# Shaping a minibinder against a bacterial phosphatase

Our target is a low molecular weight protein-tyrosine-phosphatase from Bacillota.

Target sequence: MTKILFVCHGNICRSPMAEFVMKDLVKKAGLESEFLIESAATSTEEIGNPVYPPARRKLAEHGIDCAGKTARQLRNEDYERYDLLIGMDRANLRNMHRICGGDFDGKLHLLMEFTDRPGDVA

Starting binder: MDDFDDDFDEFVEEFKENGGTNTEETYEFAEKFFDKIVKKFKKKKHHHHHHHDDDDDDDDKKFIKKVIAMIAFLFDNFFDFDFGFDDDWDQ

Folding the sequences together gives this model.
Amino acid sequence: MTKILFVCHGNICRSPMAEFVMKDLVKKAGLESEFLIESAATSTEEIGNPVYPPARRKLAEHGIDCAGKTARQLRNEDYERYDLLIGMDRANLRNMHRICGGDFDGKLHLLMEFTDRPGDVA
Amino acid sequence: MDDFDDDFDEFVEEFKENGGTNTEETYEFAEKFFDKIVKKFKKKKHHHHHHHDDDDDDDDKKFIKKVIAMIAFLFDNFFDFDFGFDDDWDQ
Repeated sequence: MTKILFVCHGNICRSPMAEFVMKDLVKKAGLESEFLIESAATSTEEIGNPVYPPARRKLAEHGIDCAGKTARQLRNEDYERYDLLIGMDRANLRNMHRICGGDFDGKLHLLMEFTDRPGDVA
Repeated sequence: MDDFDDDFDEFVEEFKENGGTNTEETYEFAEKFFDKIVKKFKKKKHHHHHHHDDDDDDDDKKFIKKVIAMIAFLFDNFFDFDFGFDDDWDQ
């Protein structure tokens, strides 16, 4: 089982979308039991709030239900619990380093570092 | 190490050949491509079960990286269609 935590600022838009898209893809491929997929925030601003309505609508257009997901804060103990912690931008990554107390095991990553075209967005 | 890049480049090239940047086409295309990489992964495990060794861990890591790369690609293209009018609500 591979444990993945997606992280963004508020945990109501970017990181829940990554969470539920990946959950949907692994489920359709018959690999749901091989992954634990969650998401969390670097801030407290949205704790307890559901996925942002435009993001929920976009997911629903593809048959993906995110009902029940509420924003939660990234904690220091998440570093040991997950195999990969993936931030959505460089500010997320900096805050993840601060909250986790460093990255001794090399678990903290930026989402776009997994592409060979990090400059495509520019 | 960079087999990851070859599979991702193939995905992007097929996407361009289909002429699609539409969100619905992008997701459907990603579903099909994800199924291809899962089938390749399952075939590798099936054909190489003659020996007990640590190569399975490397294959798992490569597969996970491909999955994450595809999520990253969908993120770039999934949000292209005016997901929000303001750039501040991601903050």

Every structure here, and every gain, loss or tie, is computed rather than measured.

## The second helix and its neighbors

We begin with F8T/F34W/Q91Y in the binder. F8 rests against target T115, F34 against target L25, V26 and A29, and Q91 has no steady partner. The predicted interaction suffers, so the starting design remains the current lead. Y91 finds target I12, but T8 lets go, and W34 hydrogen-bonds to the target's L25 backbone while losing V26. Perhaps the lost nonpolar contacts outweigh the new ones.

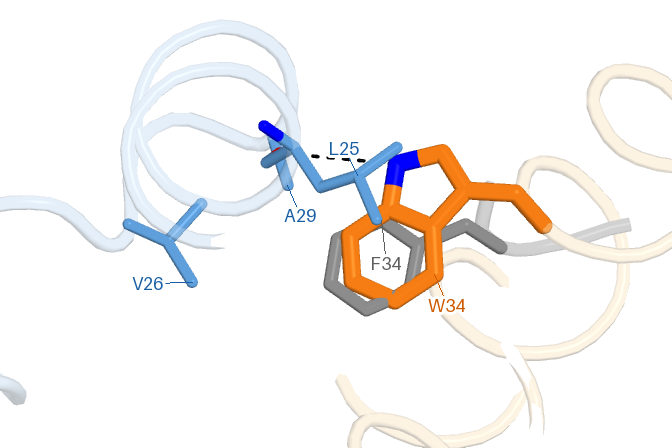
F34W beside target L25, V26 and A29, with the old side chain gray, the new one orange and target residues blue. Only one of the repeated predictions is pictured each time, with dashes for its possible hydrogen bonds; the description keeps to bonds found in a majority of the models.

Next comes F41Y/D60Y/K65R. Only K65 has a lasting contact, with target F114. Predicted target engagement improves, and this becomes the current lead. R65 keeps that contact, Y41 stays free, and Y60 now lies against target T2 and hydrogen-bonds to it. That foothold is a plausible cause, though the substitutions arrive together.

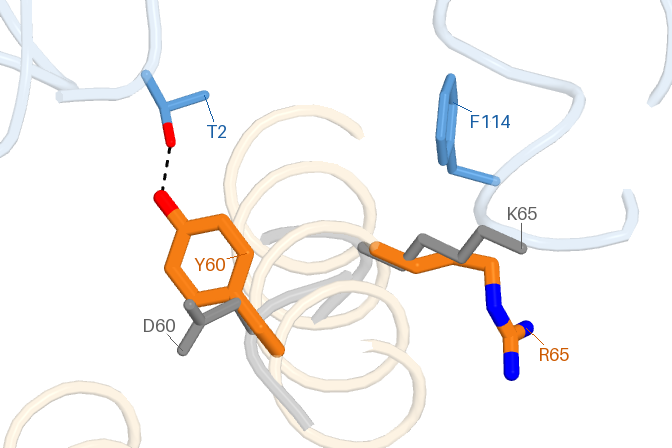
K65R and D60Y with target T2 and F114.

Now consider Y27N/A69V/F85Y. Y27 nestles among target V21, L25, H62 and I64 and hydrogen-bonds to target D24. A69 touches target F114, and F85 is unengaged. Introducing these substitutions is expected to lower binding sharply, so we leave them behind. No reliable bound arrangement emerges, and we can only suspect that small, polar asparagine cannot replace the ring.

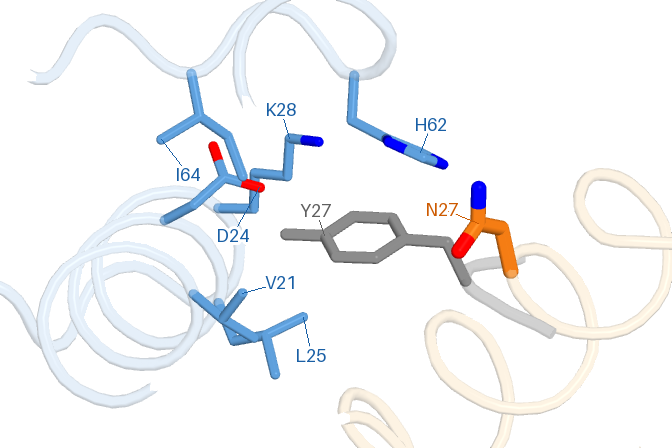
Y27N, laid onto the earlier design's pose, with target V21, D24, L25, H62 and I64.

## The third helix and the nonpolar core

Take I68L/F75L/W89M. I68 meets target M22, I86 and F114, F75 covers target R14, M17, A18 and L111, and W89 grazes target H9. From what the model says, this candidate likely enhances binding, and it becomes the current lead. L68 trades target M22 for F6, L75 keeps only target A18, and binder D76 reaches target M112. The smaller residue at 75 may let the helix settle more comfortably.

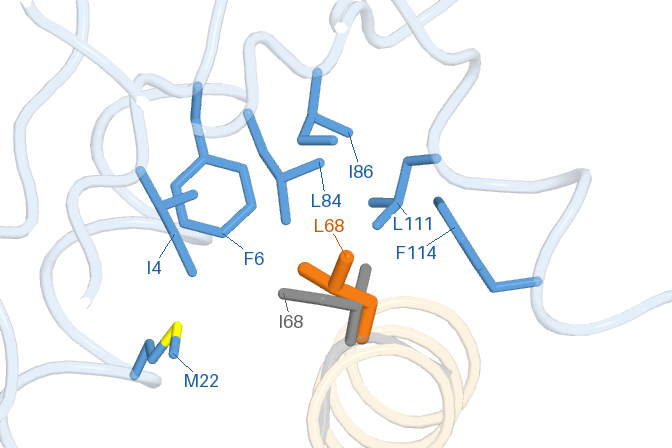
I68L among target F6, M22, I86 and F114.

What about M70Y/A72R/G84E? M70 touches target L25, A72 faces target L111, and G84 sits free in the binder's tail. The modelled interaction loses strength against the current lead. Y70 keeps its partner and R72 hydrogen-bonds to the target backbone at M112 and F114, but the binder shifts and its Y27 loses the bond to target D24. A long side chain at 72 may disturb the fit elsewhere.

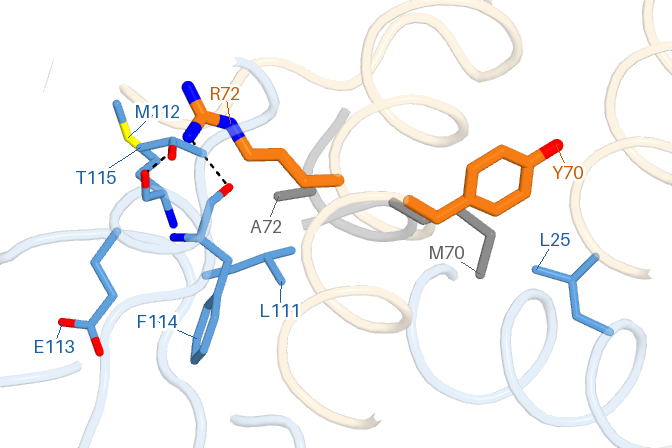
A72R and M70Y with target L25, L111, M112 and F114.

In V12Y/N18T/I71L, the first two positions lie in the first helix, off the interface, while I71 contacts target A18, V21 and M22. Incorporating the set is predicted to reduce affinity, so it is dropped. L71 swaps target A18 for F6, the binder moves, and its V67 and D76 lose target M22 and M112, respectively. These contacts do not reveal which substitution is responsible.

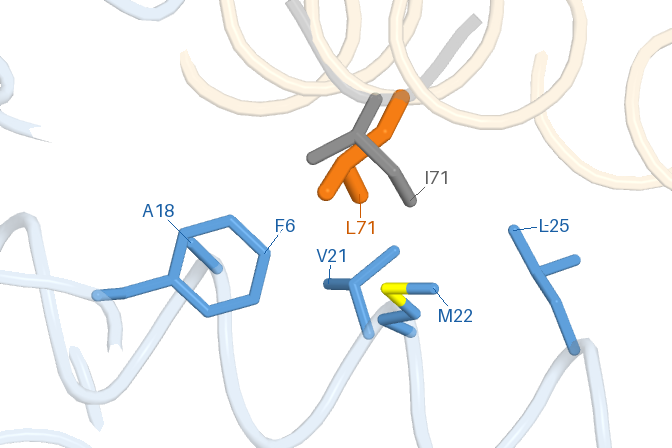
I71L with target F6, A18, V21 and M22.

We turn to I64N/F81L/D90T. Binder I64 leans on target T2 and F35, F81 spans target M17 and K58, and D90 has no stable contact. The computed interaction suffers, and the current lead stands. In a shifted pose, N64 only brushes its partners and L81 loses target K58. Thinner nonpolar coverage at both ends of the helix is a likely cost.

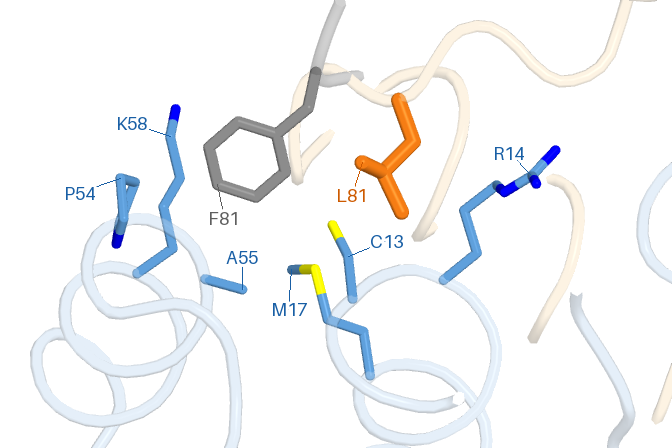
F81L near target R14, M17 and K58.

Next is A30D/L75F/D88N. A30 skims target L25, L75 sits against target A18, and D88 touches target H9. Predicted engagement falls far below that of the current lead. F75 adds target M17, but the binder shifts and its D30 and N88 hold nothing. A charge beside a leucine is probably unwelcome, and the restored ring may crowd the helix.

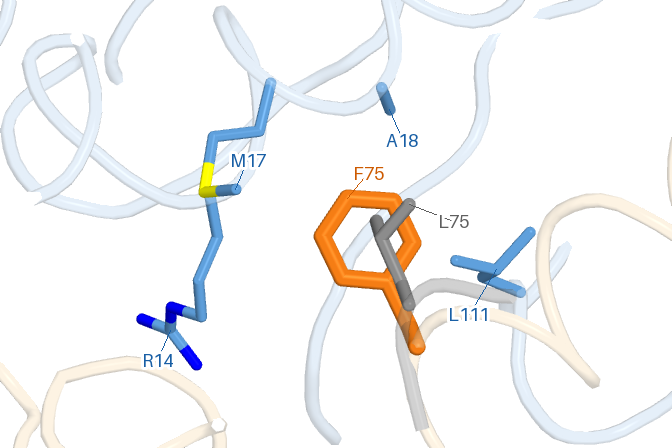
L75F with target R14, M17, A18 and L111.

Then we have L68Y/F83Y/M89I. L68 is tucked against target F6, I86 and F114, F83 is free, and M89 lightly touches target H9. These changes are expected to lower binding greatly, and none is kept. Y68 exchanges target F6 for L84, I89 disengages, and binder Y27 and M70 lose target L25. A pocket that accepts isoleucine and leucine may be too tight or too oily for tyrosine.

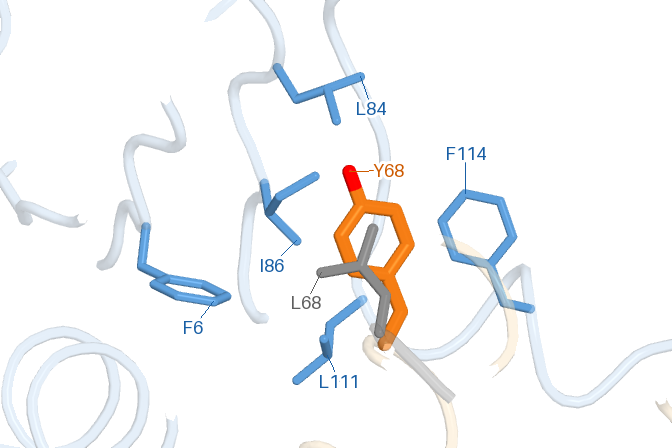
L68Y among target F6, L84, I86 and F114.

Consider F63L/A72M/F78Y. F63 just reaches target F35, A72 meets target L111, and F78 meets target H62. The model suggests diminished binding, so we keep the current lead. L63 disengages, yet M72 adds target M112 and T115, and Y78 hydrogen-bonds to target H62. Meanwhile binder D76 loses target M112. As with arginine, extra reach at 72 may cost more than it brings.

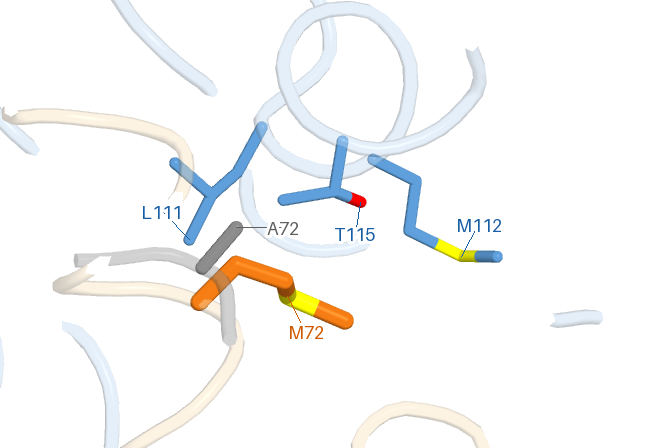
A72M with target L111, M112 and T115.

## The flanking aromatics and the tail

Now take Y27K/F73N/F81D. Y27 hydrogen-bonds to target D24 and lies against target L25 and I64. F73 grazes target T115, and F81 covers target M17 and K58. The predicted interaction loses a great deal of strength against the current lead. As the binder shifts, K27 forms a salt bridge with target D24 but sits near the like charge of target K28. N73 bonds to target R117, and D81 detaches. The new polar contacts apparently cannot repay the lost rings.

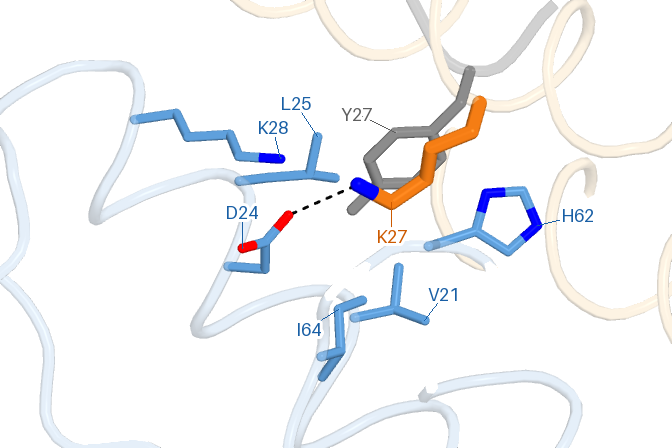
Y27K with target D24, L25, K28 and H62.

In D5N/F34Y/F81E, D5 starts without a partner, F34 contacts target L25, V26, A29 and L31, and F81 again covers target M17 and K58. Incorporating these is predicted to reduce affinity, so they are set aside. The pose changes, N5 hydrogen-bonds to target R117, and E81 holds nothing. Like tryptophan, Y34 bonds to the target's L25 backbone but loses V26, and here L31 too. Again, a hydrogen bond seems a poor trade for nonpolar contact.

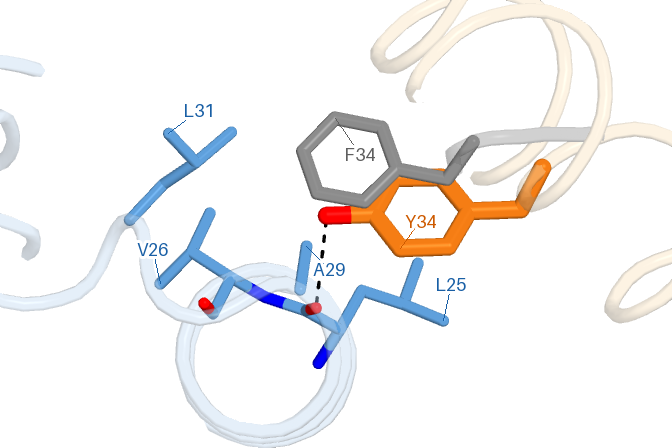
F34Y with target L25, V26, A29 and L31.

How about R65L/D76Y/F81V? R65 lies on target F114, D76 on target M112, and F81 on target M17 and K58. The modelled interaction suffers, leaving the current lead in place. L65 keeps its partner, Y76 has none, and V81 touches target R14 and M17 in a shifted pose. Leucine, aspartate, glutamate and valine at 81 all lose target K58, so phenylalanine's reach may matter in this design.

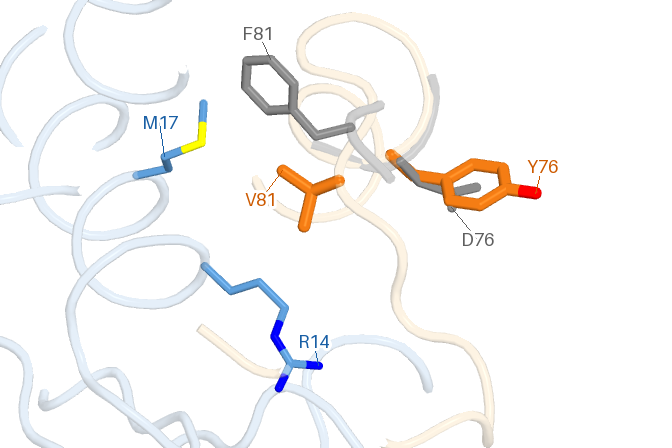
F81V and D76Y near target R14 and M17, with the old binder laid onto the new pose.

We come to I71L/F73V/D88K. I71 contacts target A18, V21 and M22, F73 skims target T115, and D88 touches target H9. Computed engagement improves, making this the current lead. L71 again reaches target F6, and V73 stays marginal. K88 forms a salt bridge with target E46 and rests on target Y52, while the repositioned binder pairs its D5 with target R117. Since I71L also appears in a losing candidate, the salt bridges are a tempting explanation, though nothing isolates them.

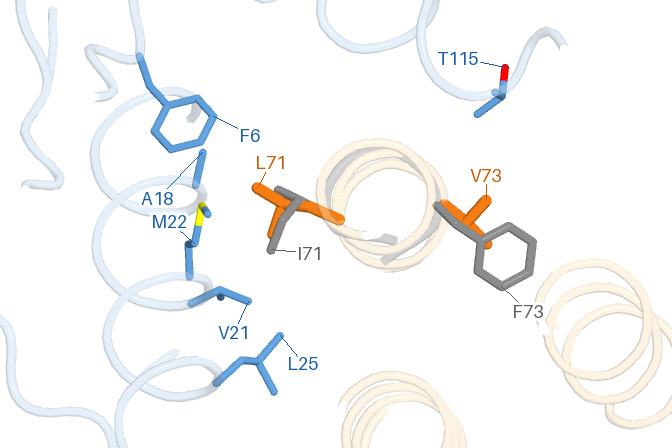
I71L and F73V with target F6, V21, M22 and T115.

Next is T23S/F79I/D90N. T23 brushes target K58, E61 and H62, F79 meets target R14 and M17, and D90's backbone hydrogen-bonds to target R14. Introducing these is expected to leave binding about the same, so the current lead stays. S23 bonds to target K58, while I79 loses target M17 and N90 loses the backbone bond. Gains and losses may simply cancel.

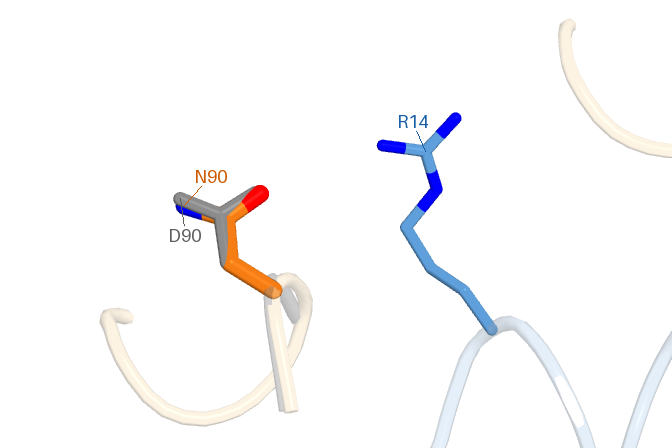
D90N beside target R14.

Now consider F34M/D35K/F63M. F34 covers target L25, V26 and A29, D35 is unengaged, and F63 grazes target L31. According to the model, this candidate likely diminishes binding, and it is not kept. M34 gives up target A29, which K35 picks up, M63 disengages, and binder Y27 loses target H62. Flexible methionine may brace the second helix less well than phenylalanine.

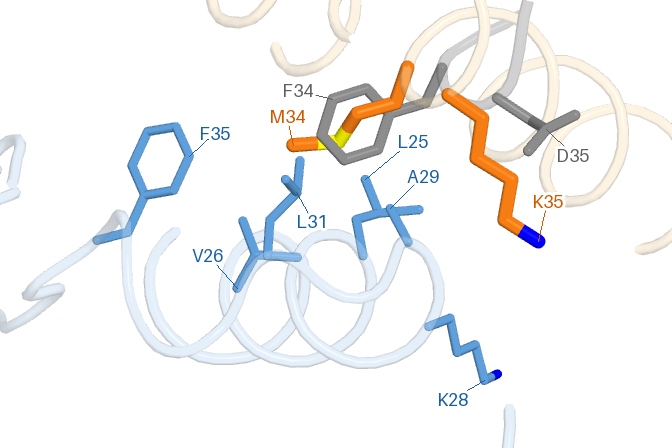
F34M and D35K with target L25, V26, A29 and L31.

## The interface as a whole

The best design combines F41Y/D60Y/K65R, I68L/F75L/W89M and I71L/F73V/D88K, and is predicted to bind far better than the start.

Its sequence: MDDFDDDFDEFVEEFKENGGTNTEETYEFAEKFFDKIVKKYKKKKHHHHHHHDDDDDDDYKKFIRKVLAMLAVLLDNFFDFDFGFDDKMDQ

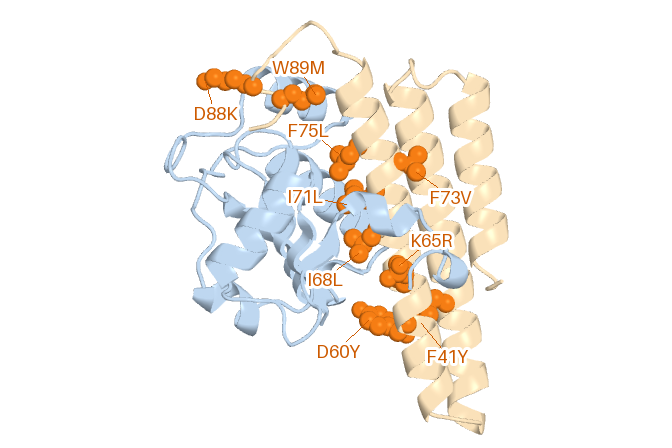
The final complex, with the target pale blue, the binder pale orange and side chains that differ from the start as orange spheres.

So what does this target want? Every substitution comes in company, so our lessons are inferences. The predictions favor a third helix with modest nonpolar side chains: L68 against target F6, I86 and F114, leucine or isoleucine at 71 against target V21 and M22, small A72 against target L111, and L75 over target A18.

On the second helix, they favor Y27, which both covers nonpolar surface and bonds to target D24, and F34 over target L25, V26 and A29. Around the rim, they favor polar partners: Y60 for target T2, D5 and D9 for target R117, and K88 for target E46. The backbone of the binder's tail adds hydrogen bonds to the target from G10 through R14.

The predictions disfavor candidates that replace Y27, F34 or F81, enlarge positions 68, 72 or 75, or put polar side chains at 30 or 64. Across these candidates, they favor added hydrogen bonds and salt bridges mainly at the rim, where the nonpolar core can keep its fit.